The site on this helix-turn-helix transcriptional regulator from Synechococcales posed a problem of mixed chemistry. Charged and polar side chains lay beside a hydrophobic stretch running from a helix into a loop, so a binder had to cover greasy surface while compensating polar groups for the water they lost.

Target sequence: MPSLLPSLVTSPTELVSTAERVSPAEQRVLEHLRQGLSNKAIAAVLVLSHRTVESHVSSLLAKTGCGNRSQLLLWALGER

Starting antibody Fv: VH: QVQLQESGAEVMKPGASVKISCKATGYTSTFYYTEWMKQRPGGGLEYIGEIFPGNGQSYYNEKFKGKATFTADTSSNTAYMQLSSLTSEDSAVYYCARPGDNNRYWGQGTTLTVSS VL: DIELTQSPATLSVTPGDSVSLSCRASQSVDEDLHWYQQKSHEPPRLLIKYADERMSGIPSRFSGSGSGTDFTLSINSVETEDFGMYFCGQGSGDETTFGGGTKLEIK

Co-folded model of the target and the binder:
């Protein structure tokens, strides 16, 4: 279940970056996701539009390498 | 019910360091994140950054990297912010905030005065 | 990250006057713009969420409008308890940001 796959650099002239680190806005979403909240509930707590929360979840999926929200939850909890 | 209590006002000399605390009561979780904000007299709120005790990460606004350092003590549900190498530009009210039903619960603010 | 620019910096008015406060975002925040009131020696209080939704207990003389980059807080017939600072804020960007504030003061 590990979804912390590093980004691979496909060009020898580019540095491998940790720039895929989770932003503070995304980390706030992730903290509430870890508590089992739906995207709608997260939007209500953070006072964000549903679209903004969905954008953060999509970004989190890309950054963590998770394929879906269920995998992201397991990733956030640290379980396999 | 939920309360954030910050440490008391500080008067400091230039070059010193100060540590501001933010103790939360009424929360069921000790792993919620804590945001820190700066407000100069008559000015707006500046986001300093936040600490996420659940994974041990801290995020700093670029302006405050090297100025602010966050720590947390989850056993006492207390977050800390240390400000180093104080100058008069650091004179401000500092707020902590944590998630709540209406966006945030706020501390009462800590007034820091840096003067020679 | 997203800058919020508030204007004017100060409004000096007499109770009963109506006022409008402006907040402009450096890039679109859709409707994710919120208005806060801050009285002397107090932390901010959320007045209006999502640009135009008054929080419970906020008088109807407060109203918000706008979307994208341009937002307005209106106070119809200012009352003495309304004096203080007003901030716009957003949390949809990578970092939370607030405007510089508008001070509403008695003339």
């Amino acid at each position: 279940m590990p979804s912390l796959l590093p980004s691979l650099v496909t060009s020898p002239t580019e540095l491998v970056s940790t720039a895929e680190r989770v932003s503070p806005a995304e980390q706030r979403v992730l903290e509430h996701l870890r508590q089992g909240l739906s995207n709608k509930a997260i939007a209500a707590v953070l006072v964000l539009s549903h679209r903004t929360v969905e954008s953060h979840v999509s970004s989190l999926l890309a950054k963590t390498g998770c394929g879906n929200r269920s995998q992201l939850l397991l990733w956030a909890l640290g379980e396999r | 019910q939920v309360q954030l209590q910050e440490s008391g006002a500080e008067v400091m000399k230039p070059g010193a360091s100060v540590k501001i605390s933010c103790k939360a009561t009424g929360y069921t979780s000790t792993f919620y994140y804590t945001e820190w904000m700066k407000q100069r007299p008559g000015g707006g709120l500046e986001y300093i950054g936040e600490i996420f005790p659940g994974n041990g990460q801290s995020y700093y606004n670029e302006k405050f990297k090297g100025k602010a350092t966050f720590t947390a003590d989850t056993s006492s549900n207390t977050a800390y912010m240390q400000l180093s190498s104080l100058t008069s530009e650091d004179s401000a009210v500092y707020y902590c905030a944590r998630p709540g039903d209406n966006n945030r619960y706020w501390g009462q603010g800590t007034t820091l005065t840096v003067s020679s | 990250d997203i800058e919020l620019t508030q204007s004017p910096a100060t409004l000096s008015v007499t109770p009963g006057d109506s006022v409008s406060l402006s907040c402009r975002a450096s890039q679109s925040v859709d409707e994710d713009l919120h208005w806060y009131q801050q009285k002397s020696h107090e932390p901010p209080r959320l007045l209006i969420k999502y640009a135009d939704e008054r929080m419970s207990g906020i008088p109807s003389r407060f109203s918000g409008s706008g979307s994208g980059t341009d937002f307005t807080l209106s106070i119809n017939s200012v009352e003495t308890e309304d004096f203080g600072m007003y901030f716009c804020g957003q949390g949809s960007g990578d970092e939370t940001t607030f405007g510089g504030g508008t001070k509403l003061e008695i003339k």

Every structure and outcome here was inferred from computational predictions, and none was measured. Binder residues carry HC (heavy chain) or LC (light chain), and unprefixed residues belong to the target. Numbering is sequential along each chain rather than by an antibody scheme.

## Variant 1

HC p.Tyr59Phe/LC p.Asp32Lys altered a CDR-H2 tyrosine resting on Pro24 and a CDR-L1 aspartate that touched Leu48 and hydrogen-bonded to Ser49 and Thr52. Computationally, this binder compared unfavorably with the starting design, which remained the current lead. The phenylalanine covered Ser23, Pro24 and Gln27, but the lysine only grazed Thr52. Losing the aspartate's hydrogen bonds was a plausible cause, although neither substitution was isolated.

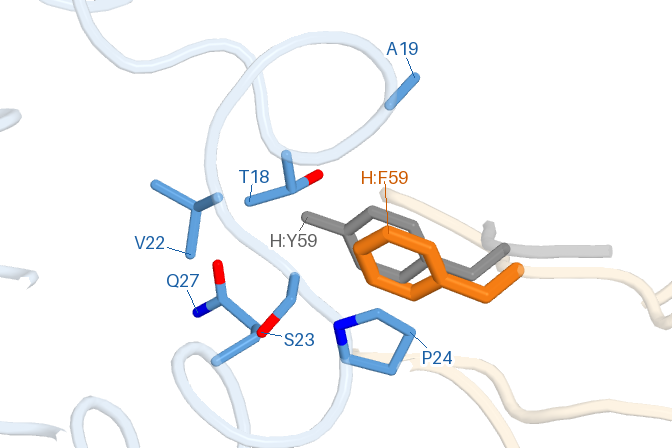
HC p.Tyr59Phe near Ser23, Pro24 and Gln27, with the old side chain gray, the new one orange and target residues blue. Here and below, any dashes link polar atoms that lie close in one sampled model; the text follows the consensus of the predictions, so the two can differ.

## Variant 2

HC p.Ser29Lys/p.Gln57Lys replaced a CDR-H1 serine with no lasting contact and a CDR-H2 glutamine that brushed Gln27. The variant gained predicted affinity and became the current lead. Neither lysine held onto the target, so direct contacts did not explain the gain. Elsewhere, HC Tyr32 settled against His32 and Val45, and HC Tyr33 against Leu46, while HC Glu35 lost its salt bridge to Arg28.

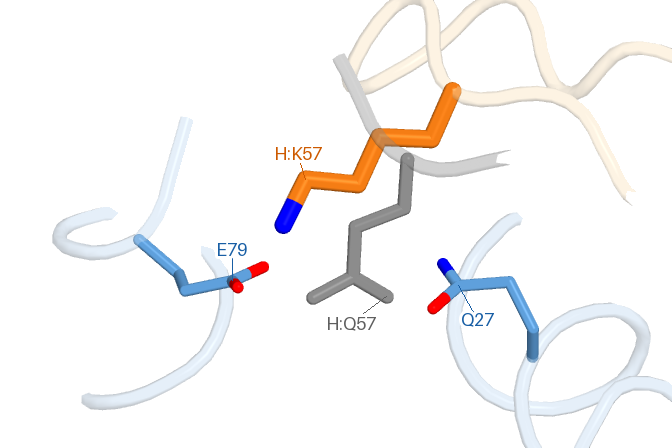
HC p.Gln57Lys with Gln27 and Glu79.

## Variant 3

In CDR-H2, HC p.Gly54Ser/p.Asn55Leu changed a glycine whose backbone hydrogen-bonded to Glu31 and an asparagine skimming Gln27 and Glu31. Versus the current lead, it was predicted to bind worse and was dropped. The serine bonded to Glu31 and the leucine met Gln27 and Arg34, but HC Tyr32 left Val45. The loop may have needed glycine's conformational freedom.

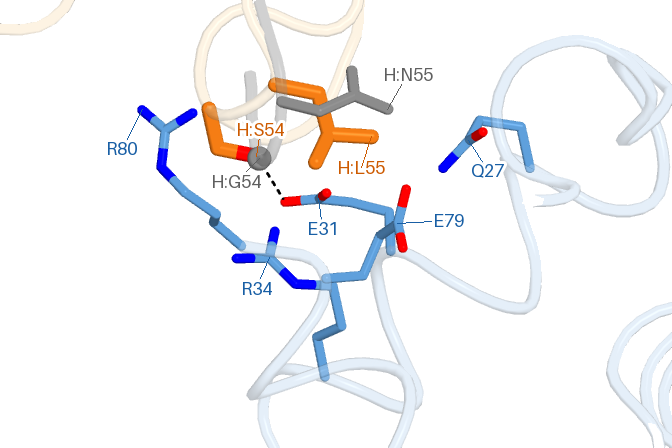
HC p.Gly54Ser/p.Asn55Leu with Gln27, Glu31 and Arg34.

## Variant 4

HC p.Pro99Ser/LC p.Thr96Lys exchanged a CDR-H3 proline lying on Leu46 and a CDR-L3 threonine at the edge of Arg28. In the model, this binder compared unfavorably with the current lead and was discarded. The serine scarcely reached Val45 and Val47, while the lysine pressed against Arg28. Charge repulsion, lost hydrophobic contact or both could have been responsible.

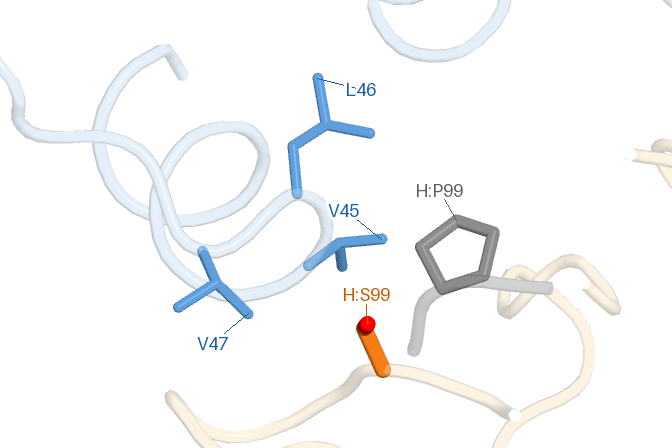
HC p.Pro99Ser with Val45, Leu46 and Val47.

## Variant 5

HC p.Gly54Val/LC p.Asp32Glu revisited the glycine bonded to Glu31 and the aspartate bonded to Ser49 and Thr52. The variant lost predicted affinity and was set aside. The glutamate preserved the aspartate's hydrogen bonds, whereas the valine traded the Glu31 bond for contact with Arg34. Heavy-chain packing on Val45 and Leu46 also loosened, suggesting that added bulk at either position had shifted the fit.

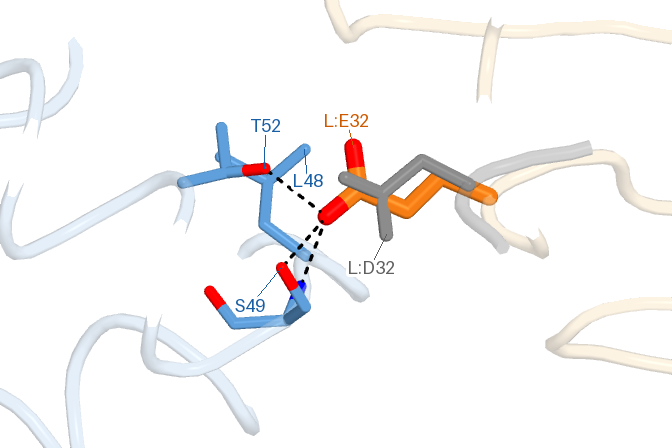
LC p.Asp32Glu with Leu48, Ser49 and Thr52.

## Variant 6

In CDR-H1, HC p.Thr30Ala/p.Glu35Gln changed a threonine with no stable partner and a glutamate now only marginally touching Arg28. Versus the current lead, it was predicted to bind about equally well and was not adopted. The alanine brushed Gln35 of the target and the glutamine brushed Arg28, suggesting that neither original side chain had contributed much.

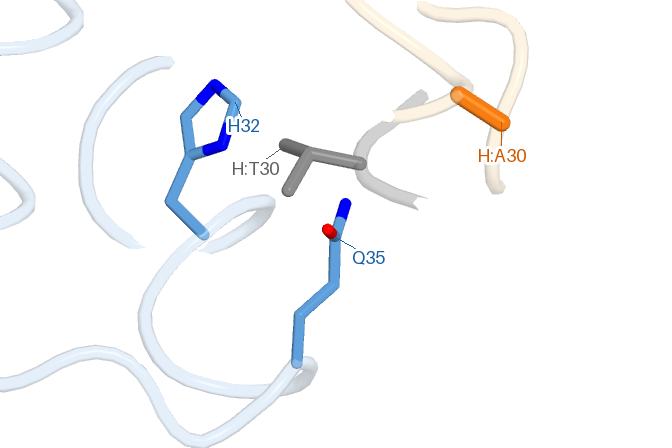
HC p.Thr30Ala with the target's His32 and Gln35.

## Variant 7

LC p.Gly91Asn added a side chain in CDR-L3, where the glycine backbone had hydrogen-bonded to Arg28. Computationally, this binder compared favorably with the current lead and replaced it. The asparagine bonded to the backbone of Leu46 and Val47 and leaned on Leu48. It probably helped by satisfying polar main-chain groups within an otherwise hydrophobic stretch.

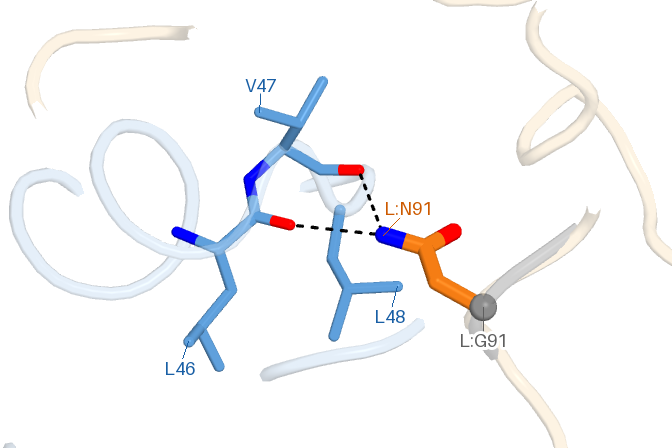
LC p.Gly91Asn with Leu46, Val47 and Leu48.

## Variant 8

HC p.Asn102Gly trimmed a CDR-H3 residue that rested on Ala44 and shared a backbone hydrogen bond with it. The variant roughly kept its predicted affinity, and the current lead stood. The packing disappeared but the bond survived, so the main chain seemed to matter more here than the side chain.

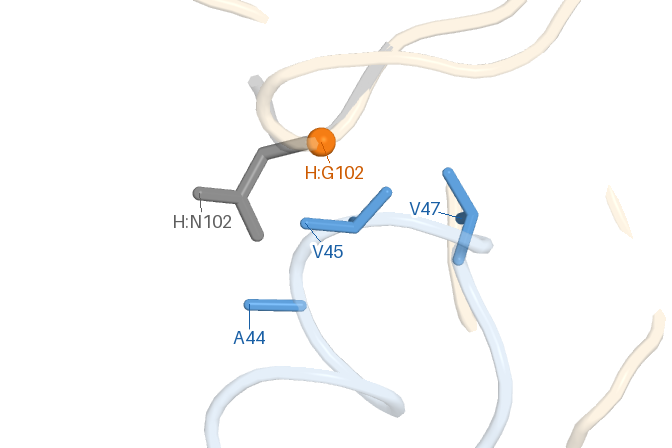
HC p.Asn102Gly with Ala44, Val45 and Val47.

## Variant 9

HC p.Pro99Arg replaced the proline, which by now lay against Val45 and Leu46. Versus the current lead, modelled binding was about equal, and the substitution was not kept. The arginine lay along Leu46 and Val47 and bonded to the Leu46 backbone, but came close to Arg28. Its new contacts may have offset the repulsion.

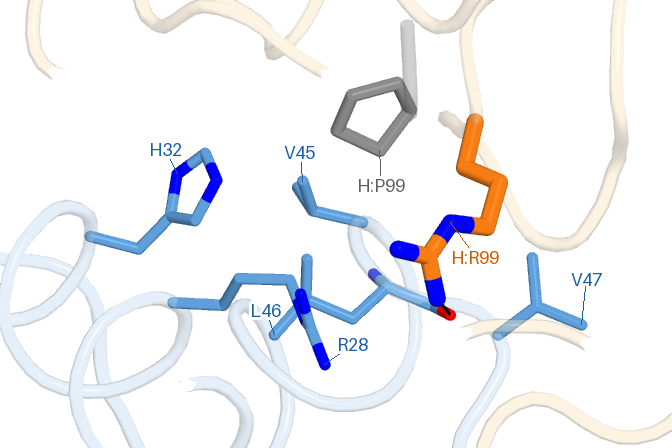
HC p.Pro99Arg with Arg28, Leu46 and Val47.

## Variant 10

HC p.Gly100Asp/LC p.Tyr50Leu altered a CDR-H3 glycine bonded backbone to backbone with Val45, and a CDR-L2 tyrosine that covered Val47 and Leu48 and bonded to the latter's backbone. Computationally, this binder was comparable to the current lead, which stayed. The aspartate retained the Val45 bond, and the leucine sat against Leu48 and Ser49. The tyrosine's hydrogen bond therefore appeared dispensable.

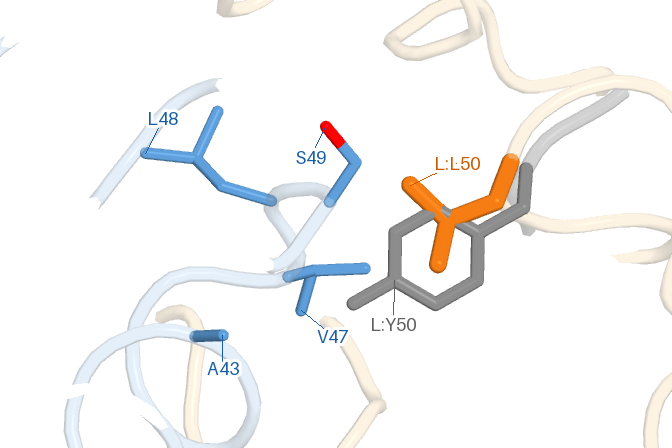
LC p.Tyr50Leu with Val47, Leu48 and Ser49.

## Variant 11

LC p.Asp32Arg reversed the charge of the residue that touched Leu48 and bonded to Ser49 and Thr52. The variant lost a great deal of predicted affinity and was rejected. No reliable binding arrangement emerged, so new contacts could not be read. A long, positive hydrogen-bond donor presumably could not replace a compact carboxylate that accepted bonds from hydroxyls and backbone.

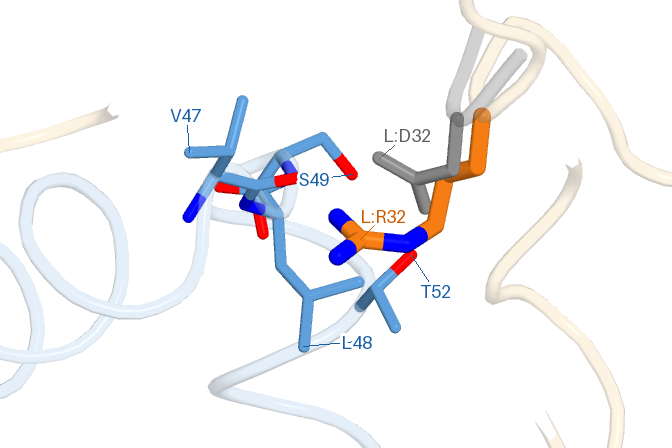
LC p.Asp32Arg, laid onto the earlier design's pose, with Leu48, Ser49 and Thr52.

## Variant 12

HC p.Glu35Trp/LC p.His34Ser changed the glutamate bordering Arg28 and a CDR-L1 histidine that lay on Val47 and bonded to its backbone. Versus the current lead, it was predicted to bind far worse and was dropped. The tryptophan hardly met Arg28, the serine hardly met Val47, and LC Asn91 lost hold of Val47 and Leu48. A weakened grip on that loop was a likely cause, though tryptophan's bulk could also have contributed.

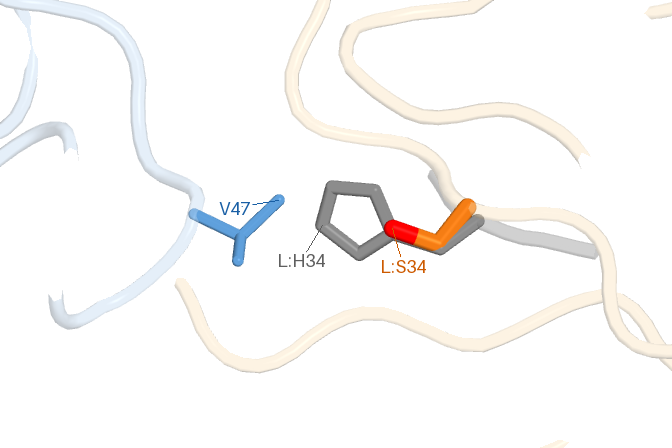
LC p.His34Ser with Val47.

## Variant 13

HC p.Asn55His/p.Asn102Glu replaced asparagines hydrogen-bonded to Gln27 and the Ala44 backbone, respectively. The variant's predicted affinity fell sharply, and it was discarded. The histidine engaged Arg34 and Glu79, the glutamate only skimmed Ala44 and Val47, and HC Gly54 lost Glu31. The Ala44 backbone bond, which glycine had preserved, was gone, but disturbance of either loop might have explained the fall.

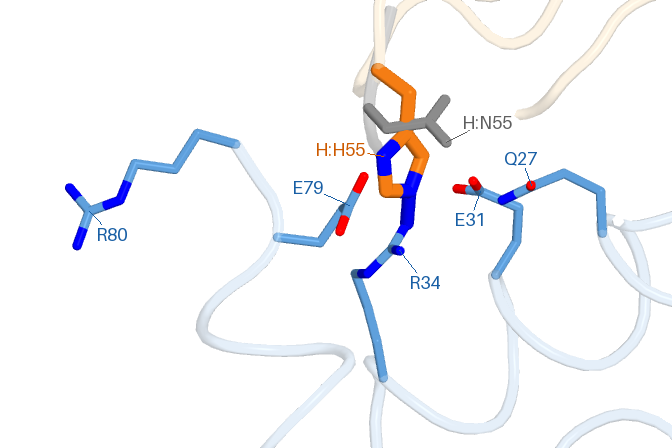
HC p.Asn55His with Gln27, Arg34 and Glu79.

## Variant 14

LC p.Asn91Lys/p.Ser92Thr changed the asparagine holding Leu46 through Leu48 and a serine loosely touching Ala25, Leu48, Thr52 and His56. In the model, this binder compared unfavorably with the current lead and was not kept. The threonine met Thr52 and bonded through its backbone to His56, while the lysine lay against Arg28. Exchanging the asparagine's bonds for a like-charge encounter probably outweighed any gain.

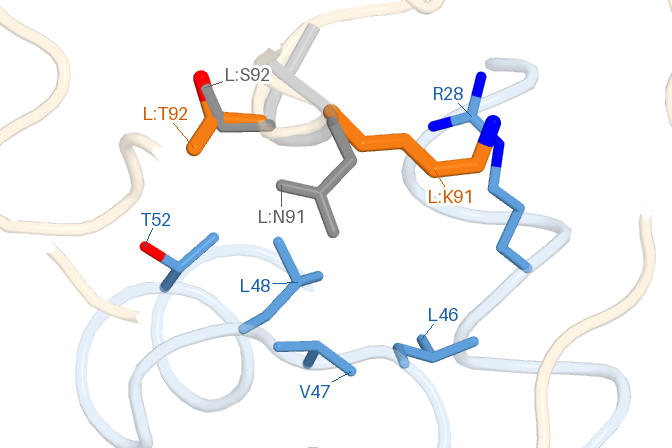
LC p.Asn91Lys/p.Ser92Thr with Arg28, Leu46, Val47 and Thr52.

## Variant 15

HC p.Phe31Leu/p.Phe52Leu removed aromatic rings from a CDR-H1 residue whose backbone bonded to Gln35 and a CDR-H2 residue spanning Gln27, Arg28 and Glu31. The variant lost predicted affinity, leaving the current lead in place. HC Leu31 kept the backbone bond, but HC Leu52 reached only Arg28. A broad ring seemed better suited to covering those long helical side chains.

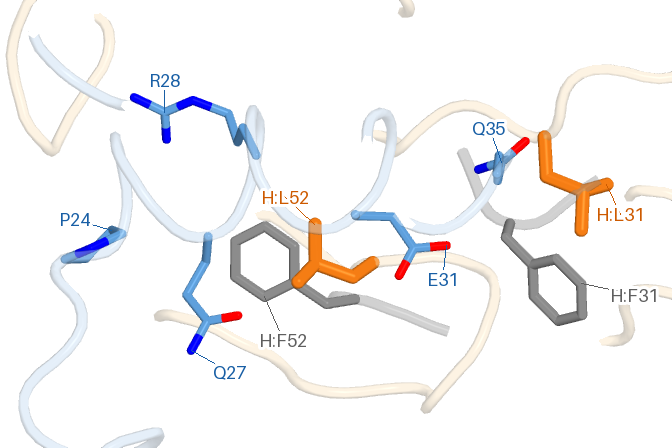
HC p.Phe31Leu/p.Phe52Leu with Gln27, Arg28, Glu31 and Gln35.

## Variant 16

HC p.Tyr59Arg replaced the tyrosine resting on Pro24. Versus the current lead, it was predicted to bind worse and was set aside. The arginine lay against Gln27 instead, while HC Phe52 lost Gln27 and HC Gly54 lost Glu31. Aromatic rings pair well with proline, and giving up that pairing plausibly unsettled CDR-H2.

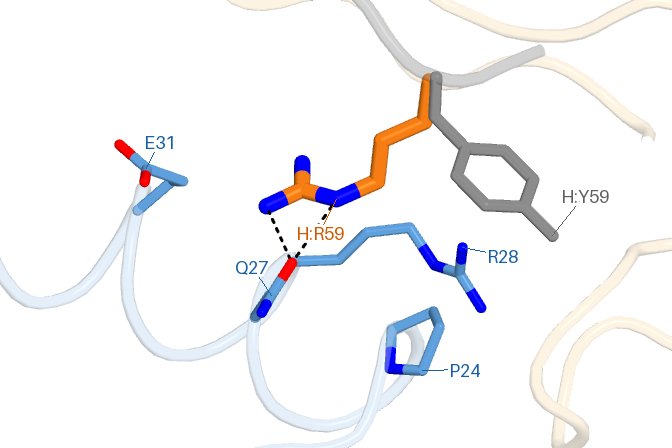
HC p.Tyr59Arg with Pro24 and Gln27, the old binder laid onto the new pose.

## Variant 17

LC p.Tyr50Leu/p.Ser92Gln changed the tyrosine on Val47 and Leu48 and the serine loosely bordering Thr52 and its neighbors. Computationally, this binder compared favorably with the current lead and succeeded it. The leucine covered Val47 and Leu48, while the glutamine both touched and hydrogen-bonded to Thr52, against which LC Asp32 now also packed. Glutamine's longer reach offered a reasonable explanation, although neither substitution was tested alone.

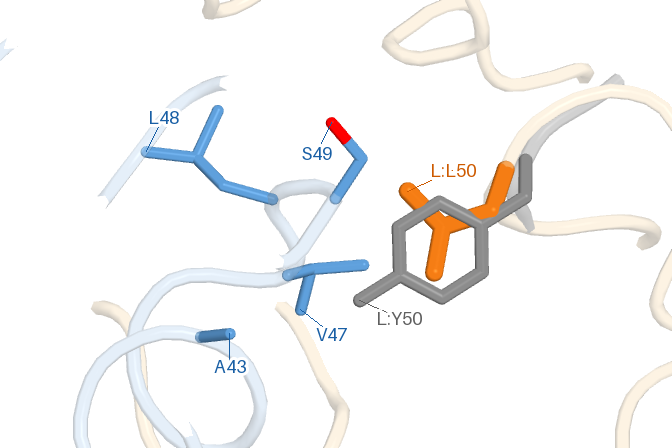
LC p.Tyr50Leu with Ala43, Val47, Leu48 and Ser49.

## Variant 18

HC p.Lys57Leu/LC p.Asn91Trp replaced a lysine grazing Ala19 and Glu20 and the asparagine bonded to the Leu46 and Val47 backbone. The variant roughly kept its predicted affinity and was not adopted. The leucine brushed Gln27, while the tryptophan retained those bonds and covered Val47 and Leu48. Like asparagine, tryptophan offered an uncharged hydrogen-bond donor, which may have explained the tolerance.

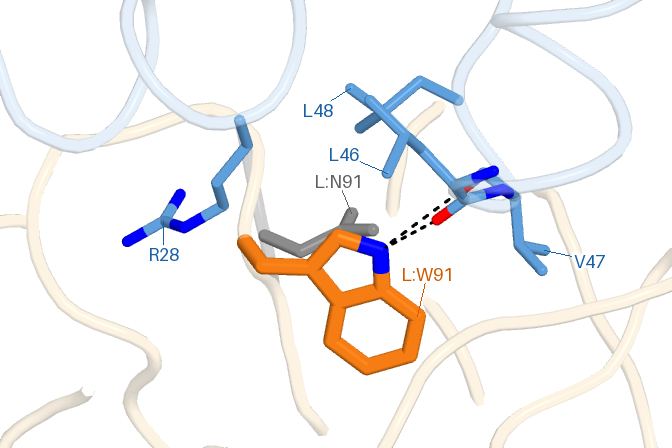
LC p.Asn91Trp with Arg28, Leu46, Val47 and Leu48.

## The resulting design

Variant 17 was the best overall, with far better predicted binding than the start. It carried HC p.Ser29Lys/p.Gln57Lys and LC p.Tyr50Leu/p.Gly91Asn/p.Ser92Gln.

Final sequence: VH: QVQLQESGAEVMKPGASVKISCKATGYTKTFYYTEWMKQRPGGGLEYIGEIFPGNGKSYYNEKFKGKATFTADTSSNTAYMQLSSLTSEDSAVYYCARPGDNNRYWGQGTTLTVSS VL: DIELTQSPATLSVTPGDSVSLSCRASQSVDEDLHWYQQKSHEPPRLLIKLADERMSGIPSRFSGSGSGTDFTLSINSVETEDFGMYFCGQNQGDETTFGGGTKLEIK

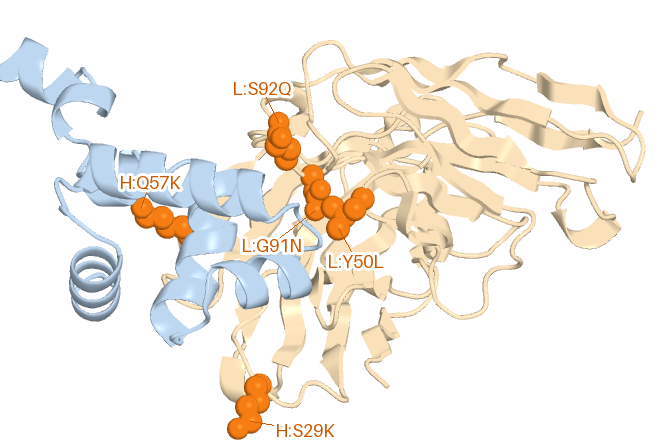
The final complex, with the target pale blue, the binder pale orange and side chains that differ from the start as orange spheres.

## What this target wanted

The predictions favored a light chain that combined hydrogen bonding with hydrophobic cover from Leu46 to Thr52. That meant aspartate at LC 32 for Ser49 and Thr52, histidine at LC 34 for Val47, and an uncharged donor at LC 91 for the Leu46 and Val47 backbone. Leucine at LC 50 and glutamine at LC 92 were favored as a pair.

On the heavy chain, the favored designs placed aromatic rings at HC 32, 33, 52 and 59 and paired HC Glu50 with Arg28. They also kept HC Gly54 and HC Asn55, along with the backbone bonds from HC 100 and 102 to Val45 and Ala44.

The predictions argued against positive charge at LC 32, against lysines crowding Arg28 from LC 91 or 96, and against disturbing the hold on the Ala44 and Val47 backbone. Several of these preferences came from paired substitutions, so the firmest were those tested singly: asparagine over glycine at LC 91, aspartate over arginine at LC 32, and tyrosine over arginine at HC 59.